Editing a nanobody against the antitoxin HigA

The starting design is a nanobody that rests all three of its binding loops on a largely helical face of a bacterial addiction module antidote protein of the HigA family.

Target sequence: MSSHQFIPPTHLGEILKEEFLDPIGISQRAFARKIDVPANRINQIVNGKRGITGDTAIRFGLALRTSPEMWLRLQSRYKLEKAQDESDPDLDKKITPVTT

Starting nanobody: DVQLVESGGGLVQPGGSLRLSCAASGFTSSYYALGWFRQAPGKEREFIGAIIIAIDYIYYADSEQGRFTISRDNSKNTLYLQMNSLRPEDTAVYYCAKFPLHWFLNRNVDDIDYWGQGTLVTVSS

This is the structural model for those sequences.
Amino acid sequence: MSSHQFIPPTHLGEILKEEFLDPIGISQRAFARKIDVPANRINQIVNGKRGITGDTAIRFGLALRTSPEMWLRLQSRYKLEKAQDESDPDLDKKITPVTT
Amino acid sequence: DVQLVESGGGLVQPGGSLRLSCAASGFTSSYYALGWFRQAPGKEREFIGAIIIAIDYIYYADSEQGRFTISRDNSKNTLYLQMNSLRPEDTAVYYCAKFPLHWFLNRNVDDIDYWGQGTLVTVSS
């Protein structure tokens, strides 16, 4: 059961930029320096070209006083919603539960 | 327009339970927090916990000790606060609020623009 049709899938990088960096007034370069990661990595994340690891989620959590789990859940929700949008609509008829 | 209406407050005996509701409307995005705060007489408004709507992720204040539970209706229009094992020191006006995700950086209640009217909970000994 999913309500994701109501909320369009959004990459965590867009959340980072629009809901944190921009309102706080910190540049991507300054943020990357703050968390000791390459600026290009932050740019790729913001542009939706790169996901995050647990290490990056921890760094985001420390810097923005959010949980690493929030960032990883944003990523997993995006990946699931994207896969659902692209999947065969009859997939649930082709793959059935394991029998015992 | 954002509207927040709390209900469910009242008089309850110590050890009792109460469920507060917050009817929320005026959605423009799912990337915000909807949270519970309370203000006891003579004290500052204090954060209890919040949900990030888009991902159903629940934060509780560090001081929370497991007596209060946040949930929401499947319709996504109503936030709940289940309060158990109530004590006289839980007497306060309880507020629902809507705030941006960056609020967590500084957690300053004066930065929150959207509050409900509040609902009074009285726990009488």

Residues are numbered sequentially along each chain, not by an antibody scheme. In the nanobody's CDR1 loop, Tyr31 lies against target Thr10, Ile15 and Glu19. CDR2 covers the target from Thr66 to Arg77, while CDR3 meets a mostly nonpolar patch around target Phe20, Ile24 and Leu64.

Each step edits the template, meaning the best nanobody so far. All structures and binding effects here come from computation, and only experiments could confirm them.

1. What happens on changing Ile55 to Val? This CDR2 residue rests against target Arg73, Leu74 and Arg77, and its backbone hydrogen-bonds to both arginines. Prediction: The edit is expected to be harmless, with no gain, so the template stays. Valine keeps the contacts with target Arg73 and Leu74 but loses Arg77, suggesting that a smaller branched side chain suffices.

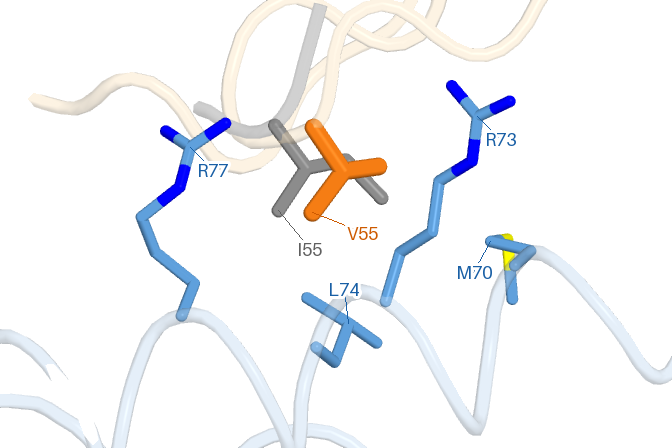
Ile55 to Val, with the old side chain in gray, the new one in orange, and target Met70, Arg73, Leu74 and Arg77 in blue. Each close-up shows one of several predicted models, with close polar atoms joined by dashes; the text goes by what most predictions agree on, which may be fewer bonds.

2. What about Asp56 to Asn with Tyr57 to His? Asp56 only grazes target Arg73 and Arg77, while Tyr57 hydrogen-bonds to target Ser67 and lies across Glu69, Met70 and Arg73. Prediction: The pair is predicted to be neutral and is not kept. Histidine preserves most of tyrosine's contacts, including the hydrogen bond, and the Asn56 backbone bonds to target Arg73. One flat ring may be standing in for another.

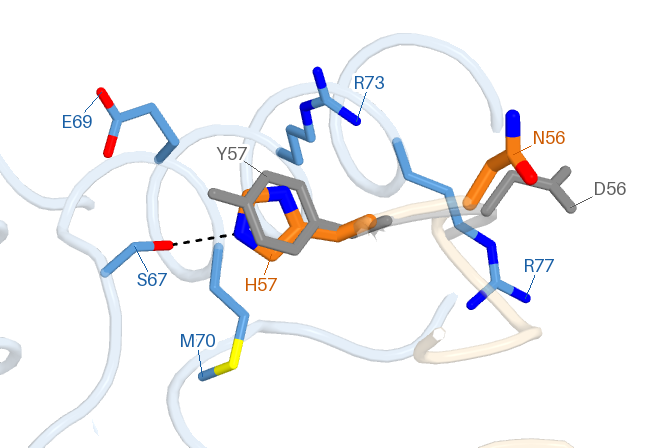
Tyr57 to His and Asp56 to Asn beside target Ser67, Glu69, Met70, Arg73 and Arg77.

3. How does Arg107 to Glu fare in CDR3? The arginine hydrogen-bonds to the backbone of target Arg65, with their positive charges close together. Prediction: This design is expected to be a much weaker binder. Glutamate hardly reaches target Arg65, and binder His102 loses touch with target Ile24. Although the charges are now opposite, glutamate's side chain cannot donate the hydrogen bond, which probably matters more.

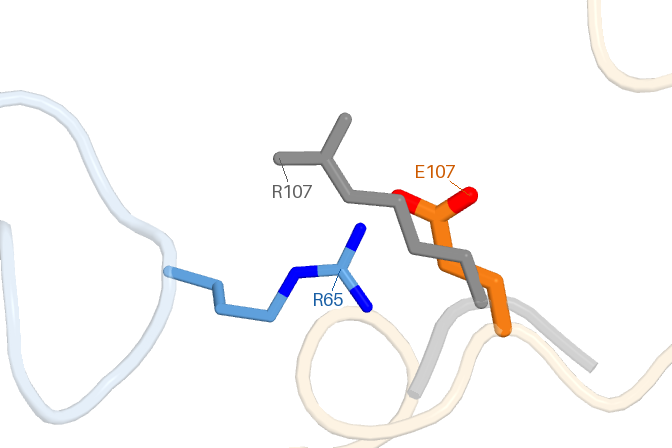
Arg107 to Glu beside target Arg65.

4. What follows from Tyr31 to Leu with Arg107 to Tyr? Tyr31 hydrogen-bonds to target Thr10 and touches Ile15 and Glu19, while Arg107 holds the target's Arg65 backbone. Prediction: Together they are predicted to be very harmful. Leu31 retains only target Ile15, and Tyr107 finds no lasting partner. The lost hydrogen bonds are a plausible cause, though the blame cannot be divided between the edits.

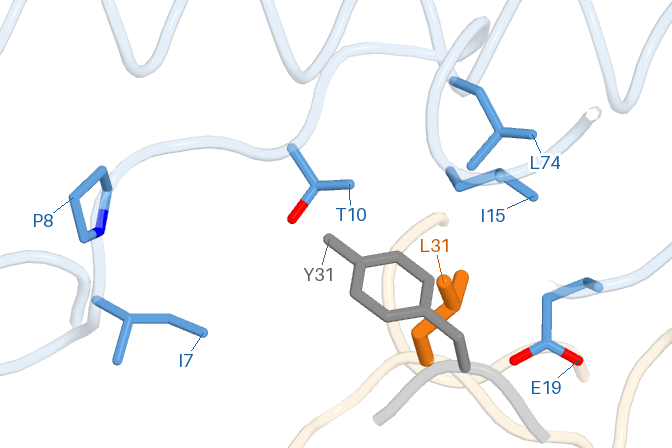
Tyr31 to Leu near target Thr10, Ile15 and Glu19.

5. What does Ser30 to Val do? This CDR1 serine has no consistent contact with the target. Prediction: Binding is expected to stay much the same, and the template is unchanged. Valine just brushes target Arg77, so it probably sits too near the rim to contribute much.

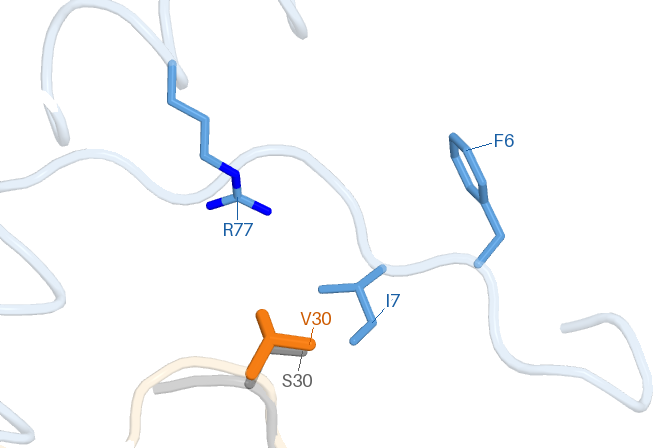
Ser30 to Val near target Phe6, Ile7 and Arg77.

6. What about Arg107 to Lys, which keeps a positive charge on the residue bonded to the target's Arg65 backbone? Prediction: A much weaker binder is expected. Lysine makes no stable contact with the target. Charge alone appears insufficient, and arginine's longer reach and flat, hydrogen-donating tip may be what glutamate, tyrosine and lysine all lack.

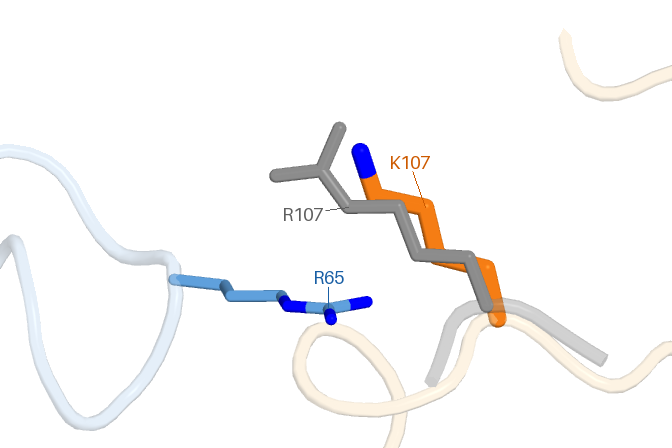
Arg107 to Lys beside target Arg65.

7. How do Ile52 to Phe, His102 to Tyr and Leu105 to Asp fare together? Ile52 touches target Met70, His102 covers target Phe20, Pro23 and Ile24, and Leu105 meets target Ile24, Leu64 and Arg65. Prediction: The combination is predicted to be very harmful. The nanobody cannot be placed reliably, so there are no new contacts to interpret. A charge in a nonpolar patch, or crowding by larger rings, could be responsible.

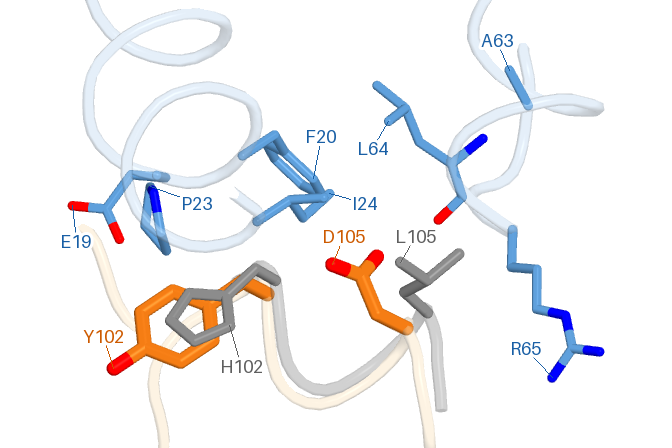
Leu105 to Asp and His102 to Tyr with target Phe20, Pro23, Ile24, Leu64 and Arg65.

8. What comes of Ile55 to Pro, where isoleucine touches target Leu74 and uses its backbone to bond with target Arg73 and Arg77? Prediction: The design is expected to be a weaker binder. Proline still touches target Arg73 and Leu74 and bonds to Arg77, but its bond to Arg73 disappears, as does the one from binder Ala54 to target Arg77. Its rigid ring may constrain the loop unfavorably.

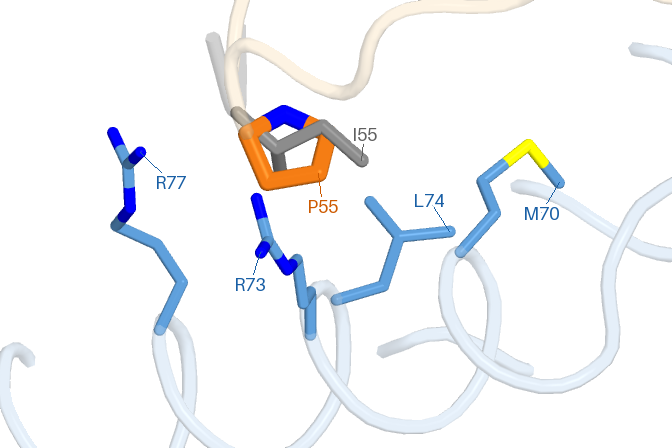
Ile55 to Pro beside target Met70, Arg73, Leu74 and Arg77.

9. What does Leu105 to Val do? Leucine sits against target Ile24, Leu64 and Arg65, with its backbone bonded to that arginine. Prediction: The edit is predicted to be helpful and enters the template. Valine keeps the bond and nestles against target Phe20 and Leu64, while binder His102 gains a backbone-to-backbone hydrogen bond with target Glu19. The shorter nonpolar side chain may let CDR3 settle more snugly.

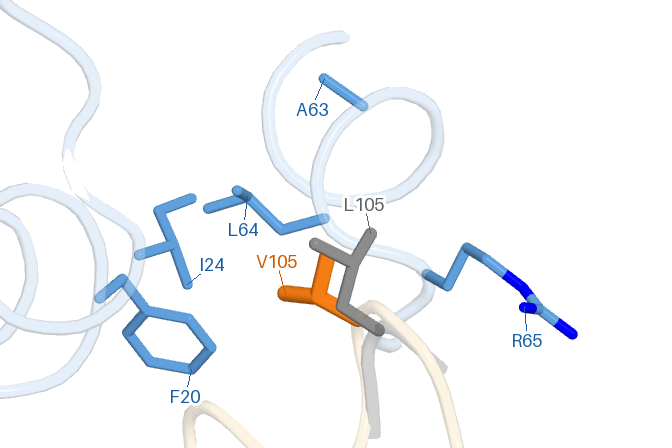
Leu105 to Val among target Phe20, Ile24, Leu64 and Arg65.

10. What about Tyr31 to Arg with Ile55 to Val? In this template, Tyr31 touches target Thr10, Ile15 and Glu19, and Ile55 contacts target Arg73 and Leu74. Prediction: A stronger binder is expected, and both edits are carried forward. Arg31 forms salt bridges with target Glu14, Glu18 and Glu19 while still touching Ile15. Val55 stays against target Arg73 and Leu74 but gives up a backbone bond to Arg73. Since valine alone was neutral earlier, matching this acidic cluster with a positive charge is the likelier explanation.

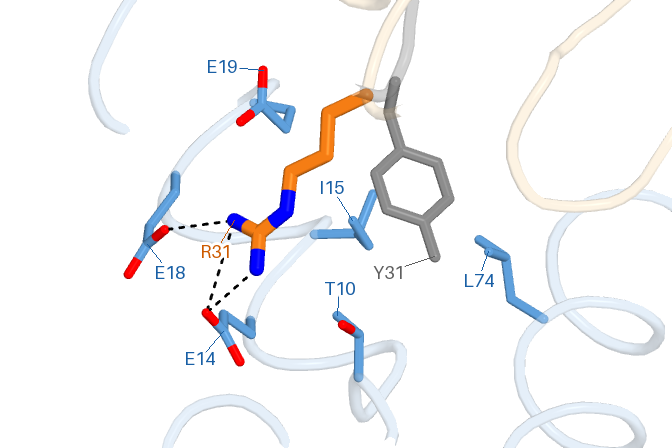
Tyr31 to Arg near target Glu14, Ile15, Glu18 and Glu19.

11. What follows from Arg31 to Ser with Val55 to Ile? Arg31 pairs with the target's glutamates, and Val55 leans on target Arg73 and Leu74. Prediction: The pair is predicted to be harmful. Serine touches only target Glu19, while Ile55 adds a backbone bond to target Arg77. That addition apparently cannot offset the missing salt bridges and other contacts lost in CDR2.

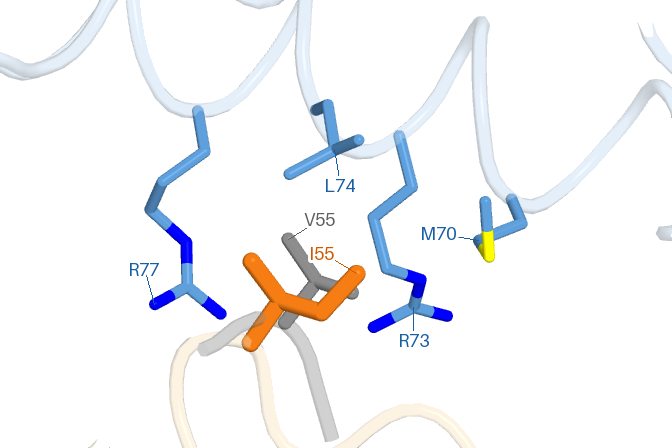
Val55 to Ile beside target Met70, Arg73, Leu74 and Arg77.

12. How does Arg31 to Ser fare alone, replacing the partner of target Glu14, Glu18 and Glu19? Prediction: This design is also expected to be a weaker binder. Serine keeps a contact with target Glu19 but is short and uncharged. With position 31 isolated, the result supports the idea that its salt bridges matter.

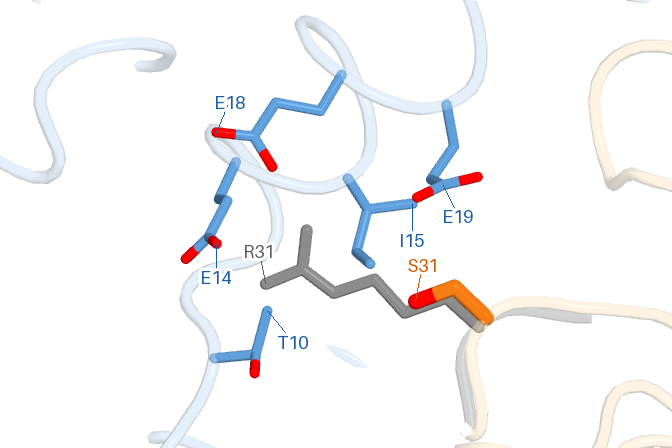
Arg31 to Ser near target Glu14, Ile15, Glu18 and Glu19.

13. What does Tyr57 to Phe do? The tyrosine spans target Ser67, Glu69, Met70 and Arg73, hydrogen-bonding to the serine. Prediction: The edit is predicted to be harmless, though it is not adopted. Phenylalanine covers the same residues without the hydrogen bond, which suggests that the ring matters more than its hydroxyl.

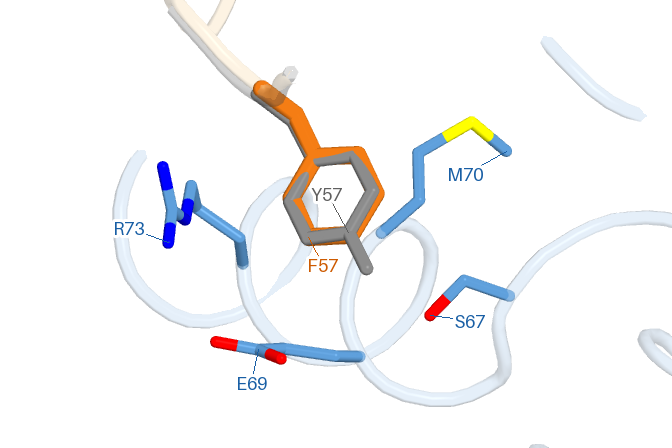
Tyr57 to Phe against target Ser67, Glu69, Met70 and Arg73.

14. What comes of combining Tyr59 to Leu, Leu101 to Tyr and Phe104 to Asp? Tyr59 lies on target Thr66, Ser67 and Met70 and bonds to the Ser67 backbone. Leu101 touches target Glu19 and Phe20, and Phe104 skims target Leu64 through Thr66. Prediction: A much weaker binder is expected. No dependable bound arrangement emerges, so contacts cannot explain the result. Removing aromatic rings and adding a charge near nonpolar surface are possible causes.

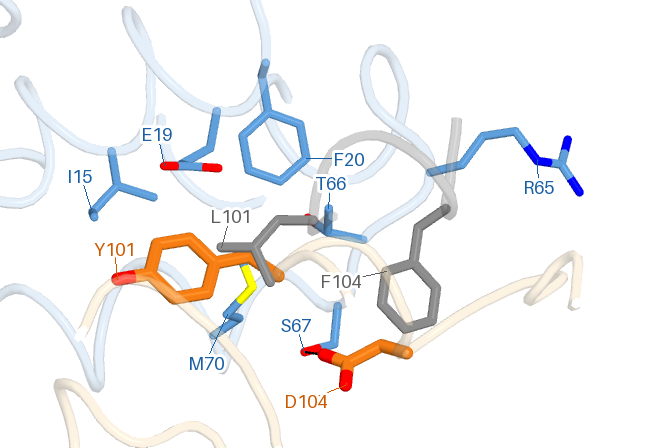
Leu101 to Tyr and Phe104 to Asp with target Glu19, Phe20, Arg65 and Thr66.

15. How do Ile52 to Val, Ala54 to Ile and Tyr57 to Phe fare together? Ile52 touches target Met70, the Ala54 backbone bonds to target Arg77, and Tyr57 covers target Ser67, Glu69, Met70 and Arg73. Prediction: The set is predicted to be helpful and joins the template. Val52 and Phe57 keep those neighbors, minus the hydrogen bond to target Ser67. Ile54 trades its backbone bond for contact with target Thr10, and binder Asp56 gains a salt bridge to target Arg77. CDR2 may fit better overall, but no single edit can take the credit.

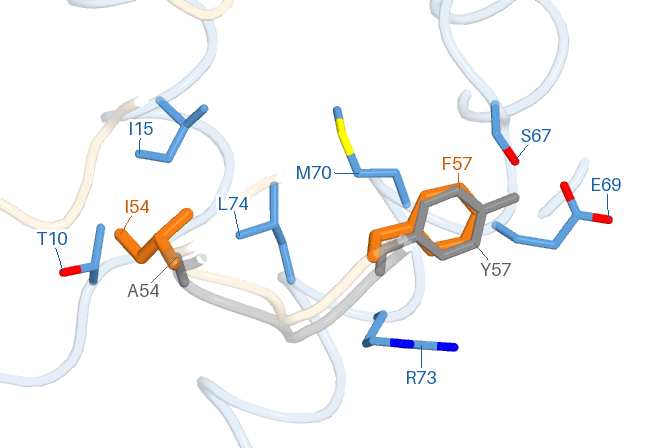
Tyr57 to Phe and Ala54 to Ile near target Thr10, Ser67, Met70 and Arg73.

16. What about Val52 to Ala with Phe57 to Tyr? Both residues touch target Met70, and the ring also meets target Ser67, Glu69 and Arg73. Prediction: Little change in binding is expected, so the template stands. Ala52 scarcely reaches target Met70, and Tyr57 regains its bond to target Ser67. Binder Ile54 picks up target Ile15, Leu74 and Arg77, while binder Asp56 loses its salt bridge. The gains and losses may cancel.

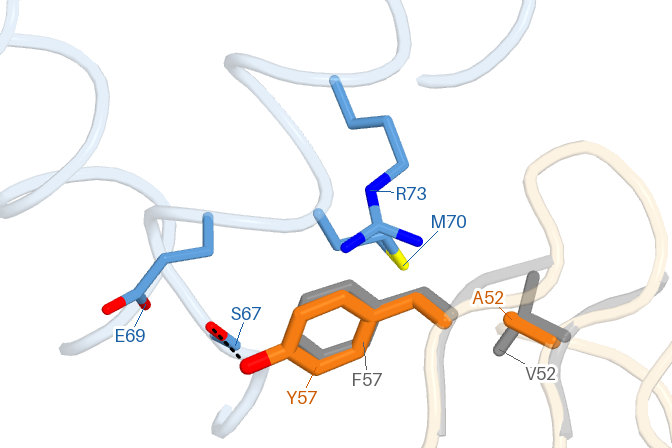
Phe57 to Tyr and Val52 to Ala beside target Ser67, Glu69, Met70 and Arg73.

17. What follows from Ile54 to Leu, Asp56 to Arg and Leu101 to Tyr? Ile54 touches target Thr10, Asp56 pairs with target Arg77, and Leu101 rests on target Glu19 and Phe20. Prediction: These edits are predicted to be harmful. Leu54 and Tyr101 both touch more of the target, including Ile15, but the salt bridge vanishes and binder Phe57 loses target Arg73. A positive charge beside the target's arginines may outweigh the added contact, although that edit is not tested alone.

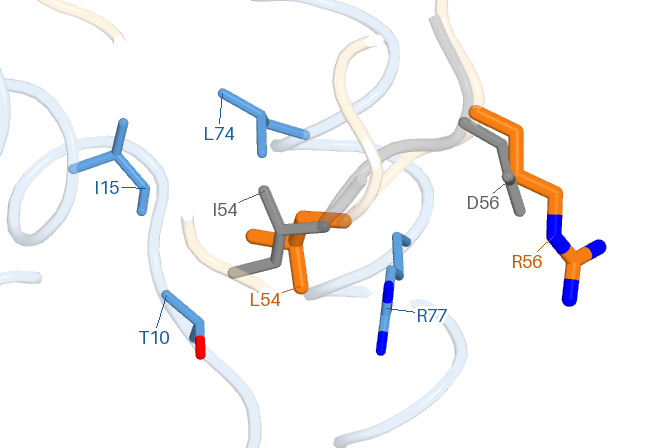
Ile54 to Leu and Asp56 to Arg near target Thr10, Ile15, Leu74 and Arg77.

The best design is the template from step 15, which is expected to be a much stronger binder than the start and has a confidently modelled interface. It carries Tyr31 to Arg, Ile52 to Val, Ala54 to Ile, Ile55 to Val, Tyr57 to Phe and Leu105 to Val.

Final nanobody: DVQLVESGGGLVQPGGSLRLSCAASGFTSSRYALGWFRQAPGKEREFIGAIVIIVDFIYYADSEQGRFTISRDNSKNTLYLQMNSLRPEDTAVYYCAKFPLHWFVNRNVDDIDYWGQGTLVTVSS

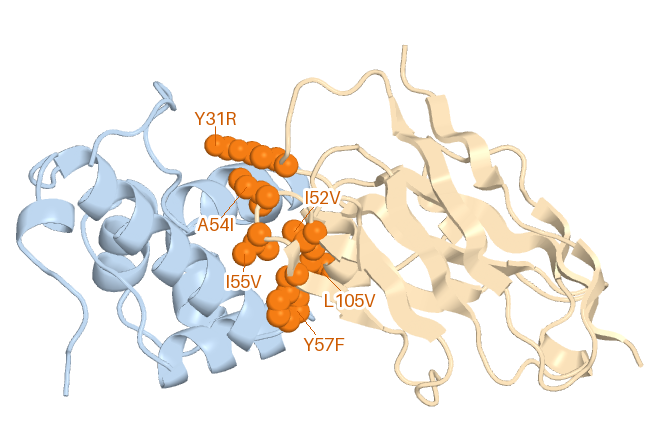
The final complex, with the target in pale blue, the binder in pale orange and side chains that differ from the start as orange spheres.

For this target, the predictions favor nonpolar contact flanked by matched charges. In CDR1, they favor a long, positive Arg31 facing target Glu14, Glu18 and Glu19. In CDR2, they favor branched nonpolar side chains at 52, 54 and 55 and a ring at 57 over target Met70. The best design also keeps Asp56 beside target Arg77 and Tyr59 on target Ser67, though neither is tested alone. In CDR3, they favor a compact Val105, alongside Leu101 and His102 on the patch around target Phe20, and Arg107 reaching the target's Arg65 backbone despite the like charges.

The predictions argue most clearly against replacing binder Arg107, shortening Arg31 to serine or putting proline at 55. With less certainty, because the edits come in groups, they also discourage aspartate at 104 or 105, arginine at 56 and bulkier aromatic residues at 52, 101 or 102.